# A nanobody on a helical surface, side chain by side chain

The surface under our nanobody was mostly helical, edged by loops, and made of both hydrophobic and charged side chains. It belonged to a mitochondrial glyco protein from Mycenaceae. Every structure and binding outcome here came from computation, not measurement.

The target: MFASTTVRAISRTLRPLSARAIAAIRPTAARTFVSSARRFEATAVSQQLLEKLHQELNHEISTSETGTEGQPEFLTAFKQQGVWEINDVPGNDEVLLTRKFGNETIRVMFSVADLHDYEEDDMESQANEQGEEEEPPIELRVSVSITKTSAPGALSVDLYCAEGAFHTANITFYKSSKMSTELTMESDFARRTLYSGPPFETLDVTLQGNFEAFLQERGLDSSLAEFVAEYAQFKEQEEYVEWLDSVGKFVES

The starting nanobody: EVQLLESGGGEVQPGGSLRLSCAASGFTISDFLMHWYRQAPGKQREWVSTILSSSVKAYASSVKGRFTISRDNAKNTLYLQMSSLRAEDTAVYYCAKSVRWVKNDDLIDYWGQGTLVTVKP

Co-folded model of the target and the binder:
């Protein structure tokens, strides 16, 4: 029995099966029923979808510069600095960067999901002088959490990564460090009820500058902003290839 | 508990054919990317071929048209059918498993022990 669409990815998969009419064509029809279960044949629509998925996957693989060369140079250079640890779980949209700075632990989180939002805002993209269509600018939301071993609480900073730089949107203080770093439904709900701090642009200009210098000293600088944008695009491509492969496997089975 | 056991290597004349096998245990090969790599004496290990979980296949340009990667999910076994073999194909061939397309050696979860293929000049 097939599951409902709420269980979703479960289609009405046909059972492996009963003997077919071909077996019944033999003069002794009884033996035709002992044939192996017949393979489910894909519908014409399903087969067309599968063929297109394979074409797209082959295209992405064949145009990849990483086919034989391994990881991109920007990523190799970043890892060689030895400052940030990259935590990237295949299949997740989010990326976590972690470093130490004195007695501080700094966590930077961004998501490839934000790459998709730019298309709604960037319909005005124009071709360059050579007639090539330029990609719209990348904007990513970036969450920073700073905790200390010597004190409770966490400093939470909301940034936008755009045009090779970070722009501070908001600074919040959580009295419990779990509130800044924990991704549970309970923590997410509790964060929504807390005072989230004033809008950054409404602060005294000198205070804004001091906060920005504080963040830059901890590595939240243009170099990291460029890496975040490049890594997000790199991860989106890898996840797209995996998505094509996974969907193709599902359609084929 | 994960194991990859290659077999089918040997000596062959130029133009000849061999089929390599990699018996996998401890995981289901159709859930992962499965690869063949090779290492000639004195050279770095190089990628040869990959089969993705959807059965889409990719080949290094040096072997495209001569080698065919495949798998038998019922036997949990990966294959490399090699034909039109050349002297430069002489190498130890390795079976490998990963979760991602990126063909960085650092992202390979497990390697087999290798099987030697020698193409006599």
């Amino acid at each position: 029995m097939f599951a409902s669409t709420t269980v979703r990815a479960i289609s009405r998969t046909l059972r492996p099966l009963s003997a077919r009419a071909i077996a019944a064509i033999r003069p002794t029809a009884a033996r035709t029923f002992v044939s192996s279960a017949r393979r489910f044949e894909a519908t014409a629509v399903s087969q067309q979808l599968l063929e297109k998925l394979h074409q797209e996957l082959n295209h992405e693989i064949s145009t990849s510069e990483t086919g034989t060369e391994g990881q991109p140079e920007f990523l190799t250079a970043f890892k060689q600095q030895g400052v940030w640890e990259i935590n990237d779980v295949p299949g997740n949209d989010e990326v976590l960067l972690t470093r130490k700075f004195g007695n501080e632990t700094i966590r930077v989180m961004f998501s490839v999901a934000d790459l998709h939002d730019y298309e709604e805002d960037d319909m005005e993209s124009q071709a360059n002088e050579q007639g090539e269509e330029e990609e719209p600018p990348i904007e990513l939301r970036v969450s920073v959490s700073i905790t200390k071993t010597s004190a409770p609480g966490a400093l939470s900073v909301d940034l936008y990564c755009a045009e090779g730089a970070f722009h501070t949107a908001n600074i919040t203080f959580y009295k419990s460090s779990k509130m800044s770093t924990e991704l549970t439904m309970e923590s997410d709900f509790a964060r929504r009820t807390l005072y989230s701090g004033p809008p950054f642009e409404t602060l005294d200009v000198t205070l804004q500058g001091n906060f920005e210098a504080f963040l830059q000293e901890r590595g939240l600088d243009s170099s990291l902003a460029e890496f975040v944008a490049e890594y997000a695009q790199f991860k989106e491509q890898e996840e797209y290839v995996e998505w094509l492969d996974s969907v193709g496997k599902f359609v084929e089975s | 508990e994960v194991q990859l056991l290659e077999s089918g290597g040997g000596e062959v004349q130029p133009g000849g054919s061999l089929r390599l096998s990699c018996a996998a245990s401890g995981f289901t090969i159709s859930d992962f990317l499965m690869h063949w790599y090779r290492q000639a004496p004195g050279k770095q290990r190089e990628w040869v071929s990959t089969i993705l979980s959807s059965s889409v296949k990719a080949y290094a340009s040096s072997v495209k048209g001569r080698f065919t990667i495949s798998r038998d999910n019922a036997k949990n076994t990966l294959y490399l059918q090699m034909s039109s073999l050349r002297a430069e194909d002489t190498a130890v061939y390795y079976c490998a498993k990963s979760v991602r397309w990126v063909k960085n050696d650092d992202l390979i979860d497990y390697w087999g022990q290798g099987t030697l293929v020698t193409v006599k000049p």

Residues were numbered sequentially along each chain, without an antibody scheme. Each round mutated the best design so far, the incumbent, and was judged against it.

## 1. S54K

We began in CDR2 with S54K, and predicted binding was far weaker. Ser54 had hydrogen-bonded to target Asp245 and rested against target Lys249, whereas the variant could not be placed reliably. Repulsion between the lysines was a plausible cause.

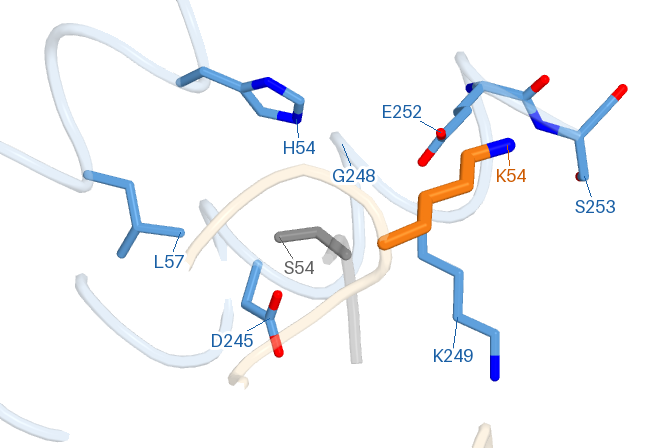
S54K laid onto the earlier pose near target Asp245 and Lys249, with the old side chain gray, the new one orange and target residues blue. Here and below, any dashes link polar atoms that lie close in one sampled model; the text follows the consensus of the predictions, so the two can differ.

## 2. L33Y/S53L

The calculation favored L33Y/S53L, which became the incumbent. Leu33 had only grazed target Asp245, but Tyr33 hydrogen-bonded to it. Leu53 kept serine's backbone bond to that aspartate and traded the side-chain bond for packing against it and target Lys249. Binder Arg100 and Trp101 also engaged target Glu242. Neither mutation could be credited alone.

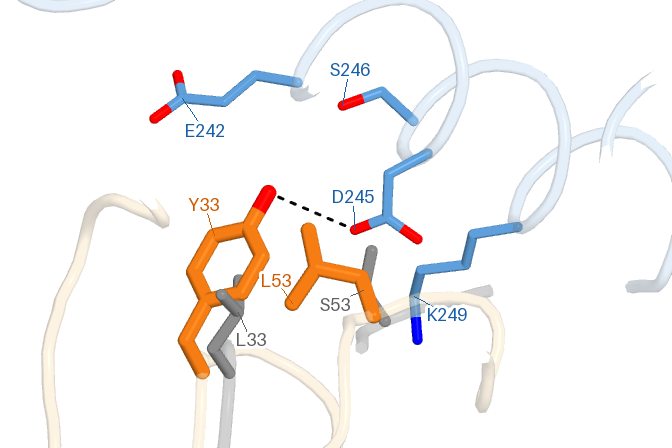
L33Y/S53L beside target Glu242, Asp245 and Lys249.

## 3. L52A/S55N

L52A/S55N was predicted to destabilize the complex greatly. Leu52 had nestled against target Leu57, Ile61 and Asp245; alanine hardly reached that surface, and the nanobody shifted. Asn55 made no steady contact, but Ser55 had made little, so the lost hydrophobic packing seemed the likelier cause.

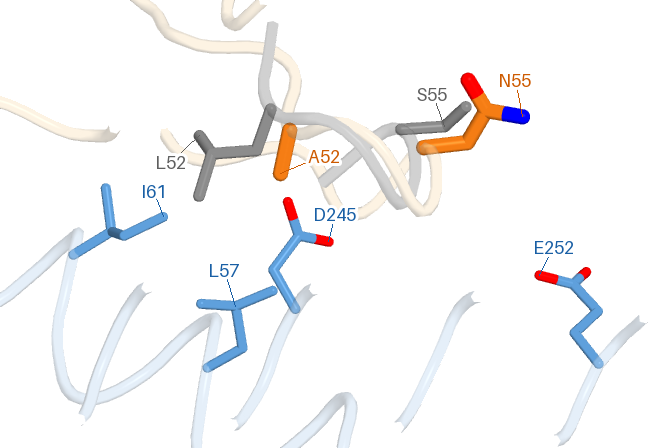
L52A/S55N with target Leu57, Ile61, Asp245 and Glu252.

## 4. L52K

With L52K, predicted binding was much weaker. No trustworthy arrangement of the complex emerged. Presumably the hydrophobic site at target Leu57 and Ile61 suited leucine better than a charged group, despite the nearby aspartate.

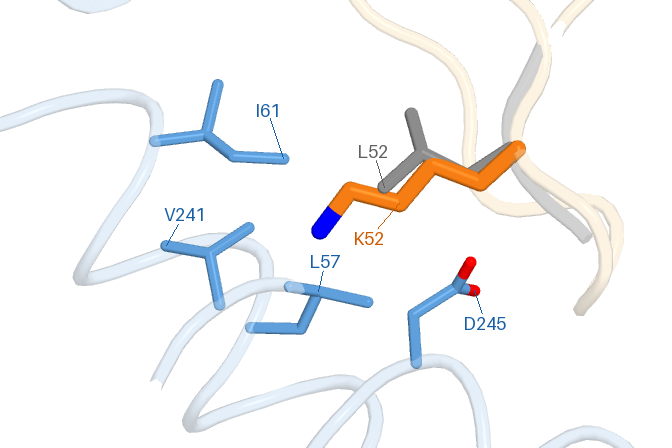
L52K laid onto the earlier pose near target Leu57, Ile61 and Asp245.

## 5. W101N

In CDR3, W101N was disfavored by the calculation. Tryptophan had covered target Ile61, Gly67, Val241 and Glu242, with a backbone hydrogen bond to the glutamate. Asparagine merely skimmed the area, probably being too small and polar to replace the ring.

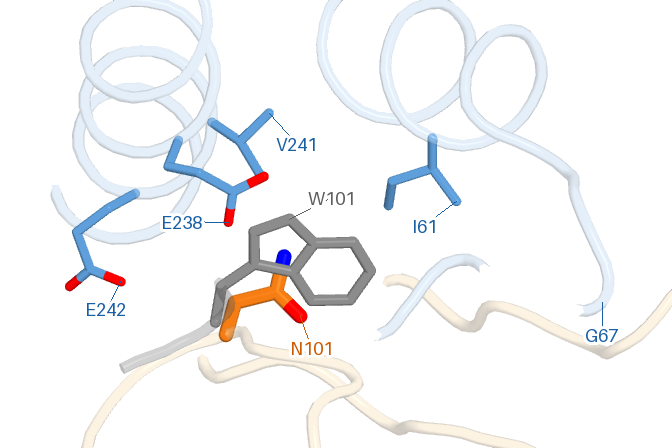
W101N among target Ile61, Gly67, Val241 and Glu242.

## 6. S54W/V102R

S54W/V102R gave stronger predicted binding and took over as incumbent. The pose shifted, and Trp54 lay against target Leu50, Leu53, His54, Leu57, Gly248 and Lys249. It kept the backbone bond to target Asp245, and its side chain bonded to target Glu252. Arg102, meanwhile, only brushed target Glu238, where valine had packed. The contacts pointed to tryptophan, though this round alone could not separate the mutations.

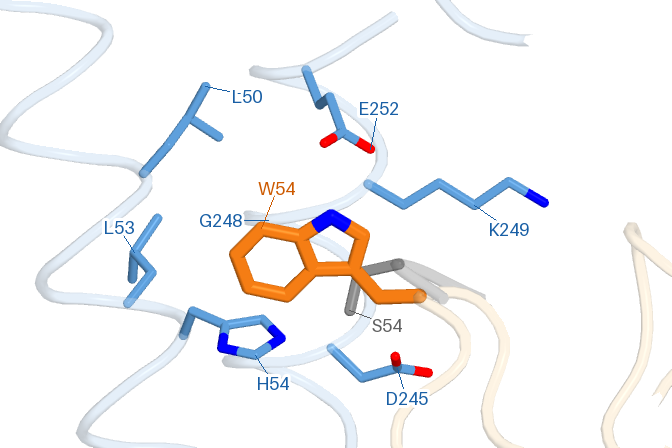
S54W with target Leu50, Leu53, His54 and Glu252.

## 7. W54S/A58N

W54S/A58N was predicted to destabilize the complex. Ser54 recovered its side-chain bond to target Asp245 but gave up the target's leucines, and the pose moved. Asn58 sat closer against target Ile61 than alanine had, apparently without making up the loss.

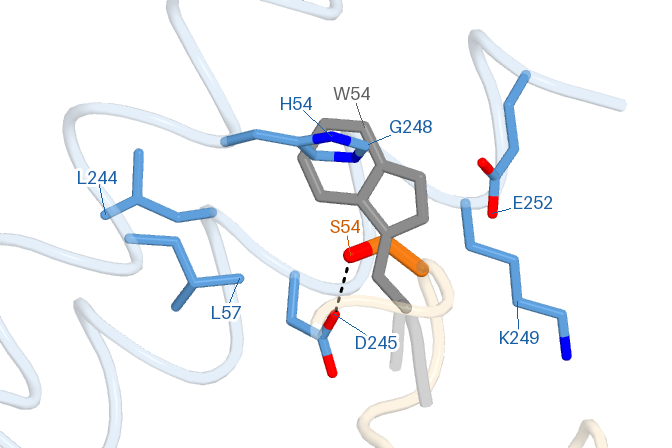
W54S near target His54, Leu57, Asp245 and Glu252.

## 8. W54S

For W54S alone, predicted binding was weaker. This isolated the tryptophan's contribution. Serine still bonded to target Asp245, so the ring's advantage probably came from covering the target's leucine patch and bonding to its Glu252.

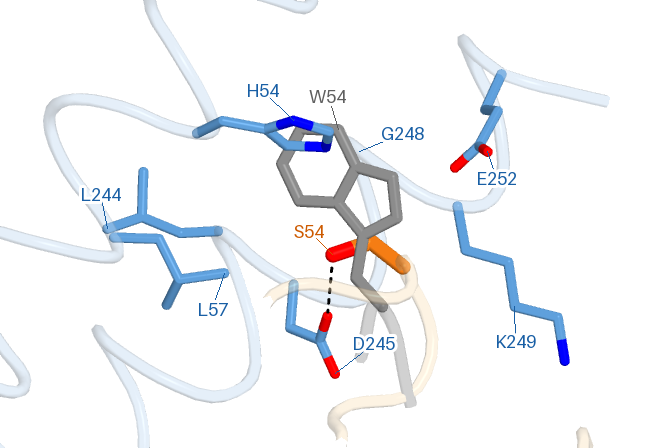
W54S beside target Leu57, Asp245, Gly248 and Lys249.

## 9. D106F

The calculation disfavored D106F. Asp106 had formed a salt bridge with target Lys79, which phenylalanine scarcely contacted, and binder Trp101 also lost its packing against target Ile61. Complementary charge seemed more useful here than hydrophobic bulk.

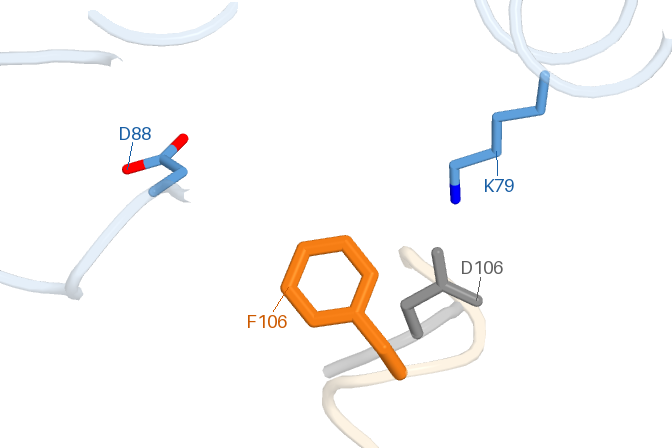
D106F with target Lys79 and Asp88.

## 10. L53K

L53K made predicted binding far weaker. Leu53 had leaned on target Asp245 and bonded to it through the backbone; the variant had no dependable placement. You might expect lysine to pair with that aspartate, but target Lys249 stood nearby and may have repelled it.

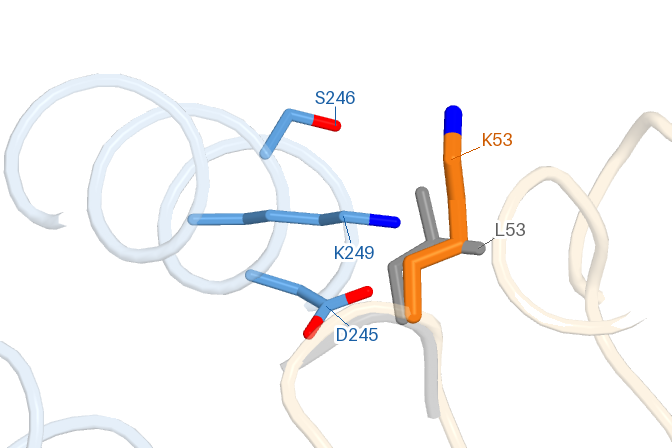
L53K laid onto the earlier pose near target Asp245, Ser246 and Lys249.

## 11. R102V

R102V was predicted to stabilize the complex and was carried forward. Neither side chain made more than glancing contact, while binder Trp101 exchanged a hydrogen bond with target Glu238 for one with target Thr66. The contacts did not clearly explain the gain, but the result suggested that arginine had been a burden in round 6.

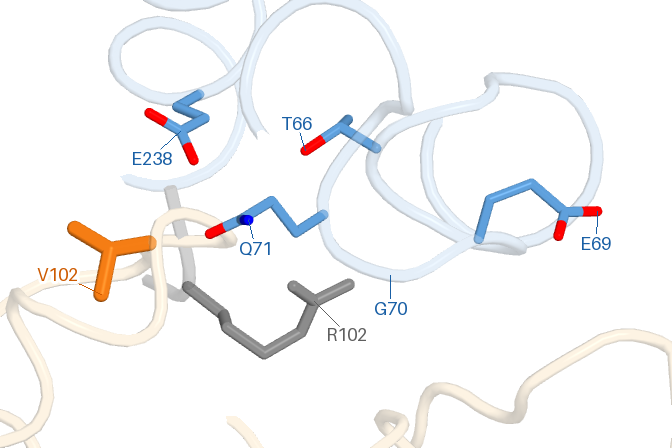
R102V near target Thr66, Glu69, Gly70 and Glu238.

## 12. A58L/K103S

A58L/K103S was strongly disfavored by the calculation. Leu58 met target Ile61, as alanine had. Lys103, however, had bonded to the target backbone at Thr66 and Glu69 and lain along target Gly70 and Phe234, and serine kept almost none of this. Lost reach was a likely explanation, although crowding by Leu58 could not be excluded.

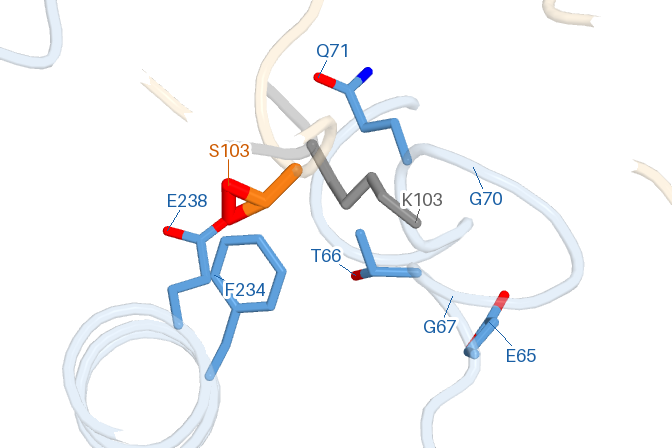
K103S with target Thr66, Gly70, Phe234 and Glu238.

## 13. R100Y/K103W

R100Y/K103W left predicted binding about unchanged, and the incumbent stayed. Tyr100 kept contact with target Pro90 but lost the salt bridge to target Glu242. Trp103 gave up lysine's bonds to the target backbone, bonding instead to target Asp88 and Tyr231 while resting on target Pro90 and Phe234. Gains and losses apparently cancelled.

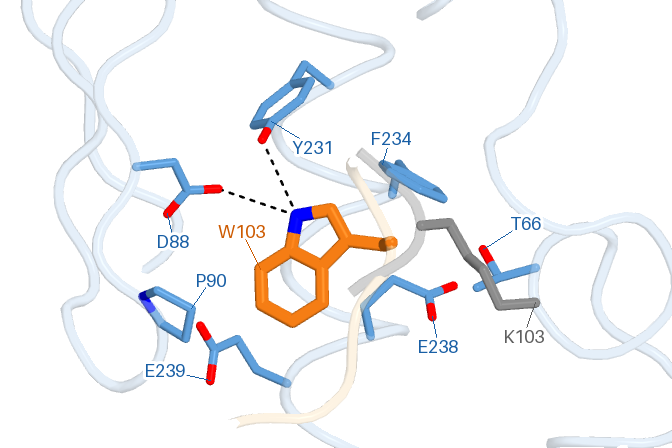
K103W among target Asp88, Pro90, Tyr231 and Phe234.

## 14. W54S/D105P

After W54S/D105P, predicted binding was much weaker. Serine again left the leucine patch uncovered, while proline lost Asp105's salt bridge to target Lys79 and backbone bond to target Gln71. W54S alone had cost less, albeit in an earlier incumbent, so proline probably added to the damage.

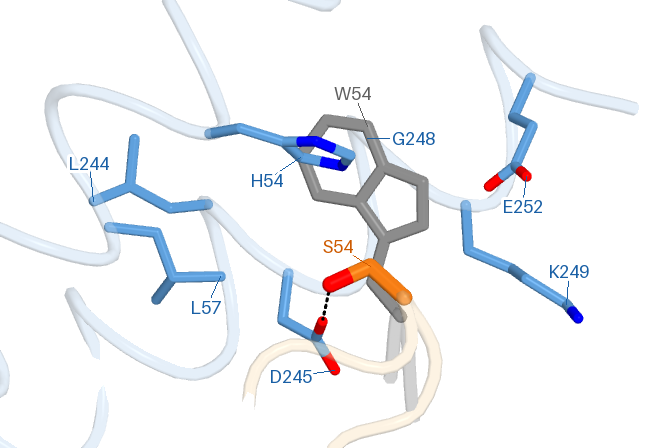
W54S with target His54, Leu57, Asp245 and Glu252.

## 15. L52Y/A58W

L52Y/A58W was predicted to destabilize the complex severely. Leu52 and Ala58 had both sat against target Ile61, and the variant found no convincing pose. The large rings may have overcrowded that spot, but neither was tested alone.

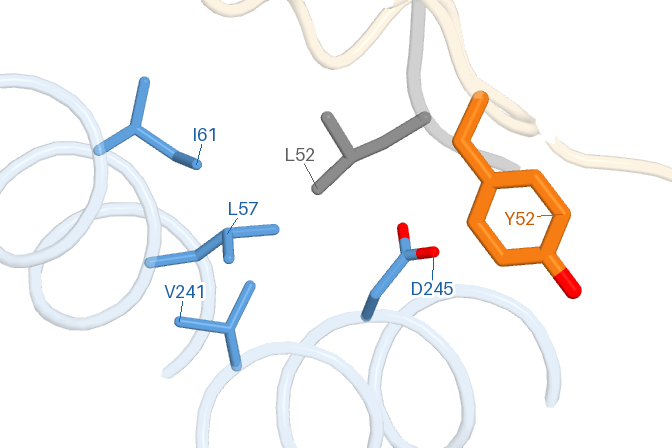
L52Y laid onto the earlier pose near target Leu57, Ile61 and Val241.

## The overall best

The round 11 design finished on top, with far stronger predicted binding than the start and a confidently modelled interface. It carried L33Y/S53L/S54W, position 102 having returned to valine.

Its sequence: EVQLLESGGGEVQPGGSLRLSCAASGFTISDFYMHWYRQAPGKQREWVSTILLWSVKAYASSVKGRFTISRDNAKNTLYLQMSSLRAEDTAVYYCAKSVRWVKNDDLIDYWGQGTLVTVKP

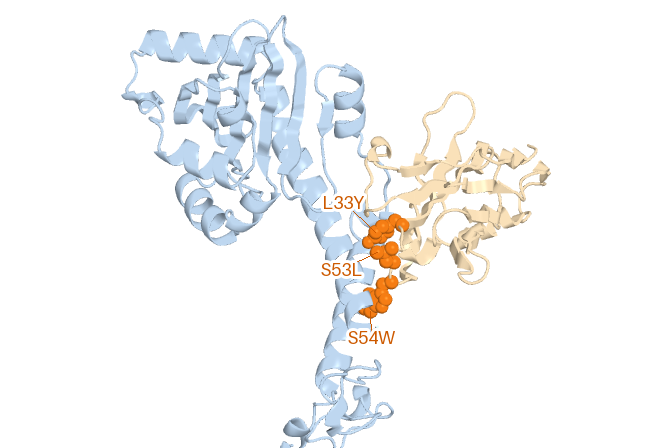
The whole complex, with the target pale blue, the nanobody pale orange and the L33Y/S53L/S54W side chains as orange spheres.

## What this target wanted

The predictions favored a hydrophobic CDR2 held by hydrogen bonds. Binder Trp54 covered the target's leucine patch, and a medium-sized Leu52 fitted against target Leu57 and Ile61. Binder Tyr33 and Leu53, favored as a pair, joined the backbone of Trp54 in bonding to target Asp245.

In CDR3, they favored a large aromatic at position 101, over target Ile61 and Val241, and an acid at 106, and probably 105, facing target Lys79. Valine was preferred to arginine at 102. Binder positions 100 and 103 did about equally well with arginine and lysine or with tyrosine and tryptophan.

The clearest things to avoid were lysine at binder positions 52, 53 or 54, and small polar replacements for Trp54 or Trp101. On the less certain evidence of paired mutations, the predictions also argued against shrinking binder residues 52 or 103, placing proline at 105, or putting large rings at 52 and 58 together.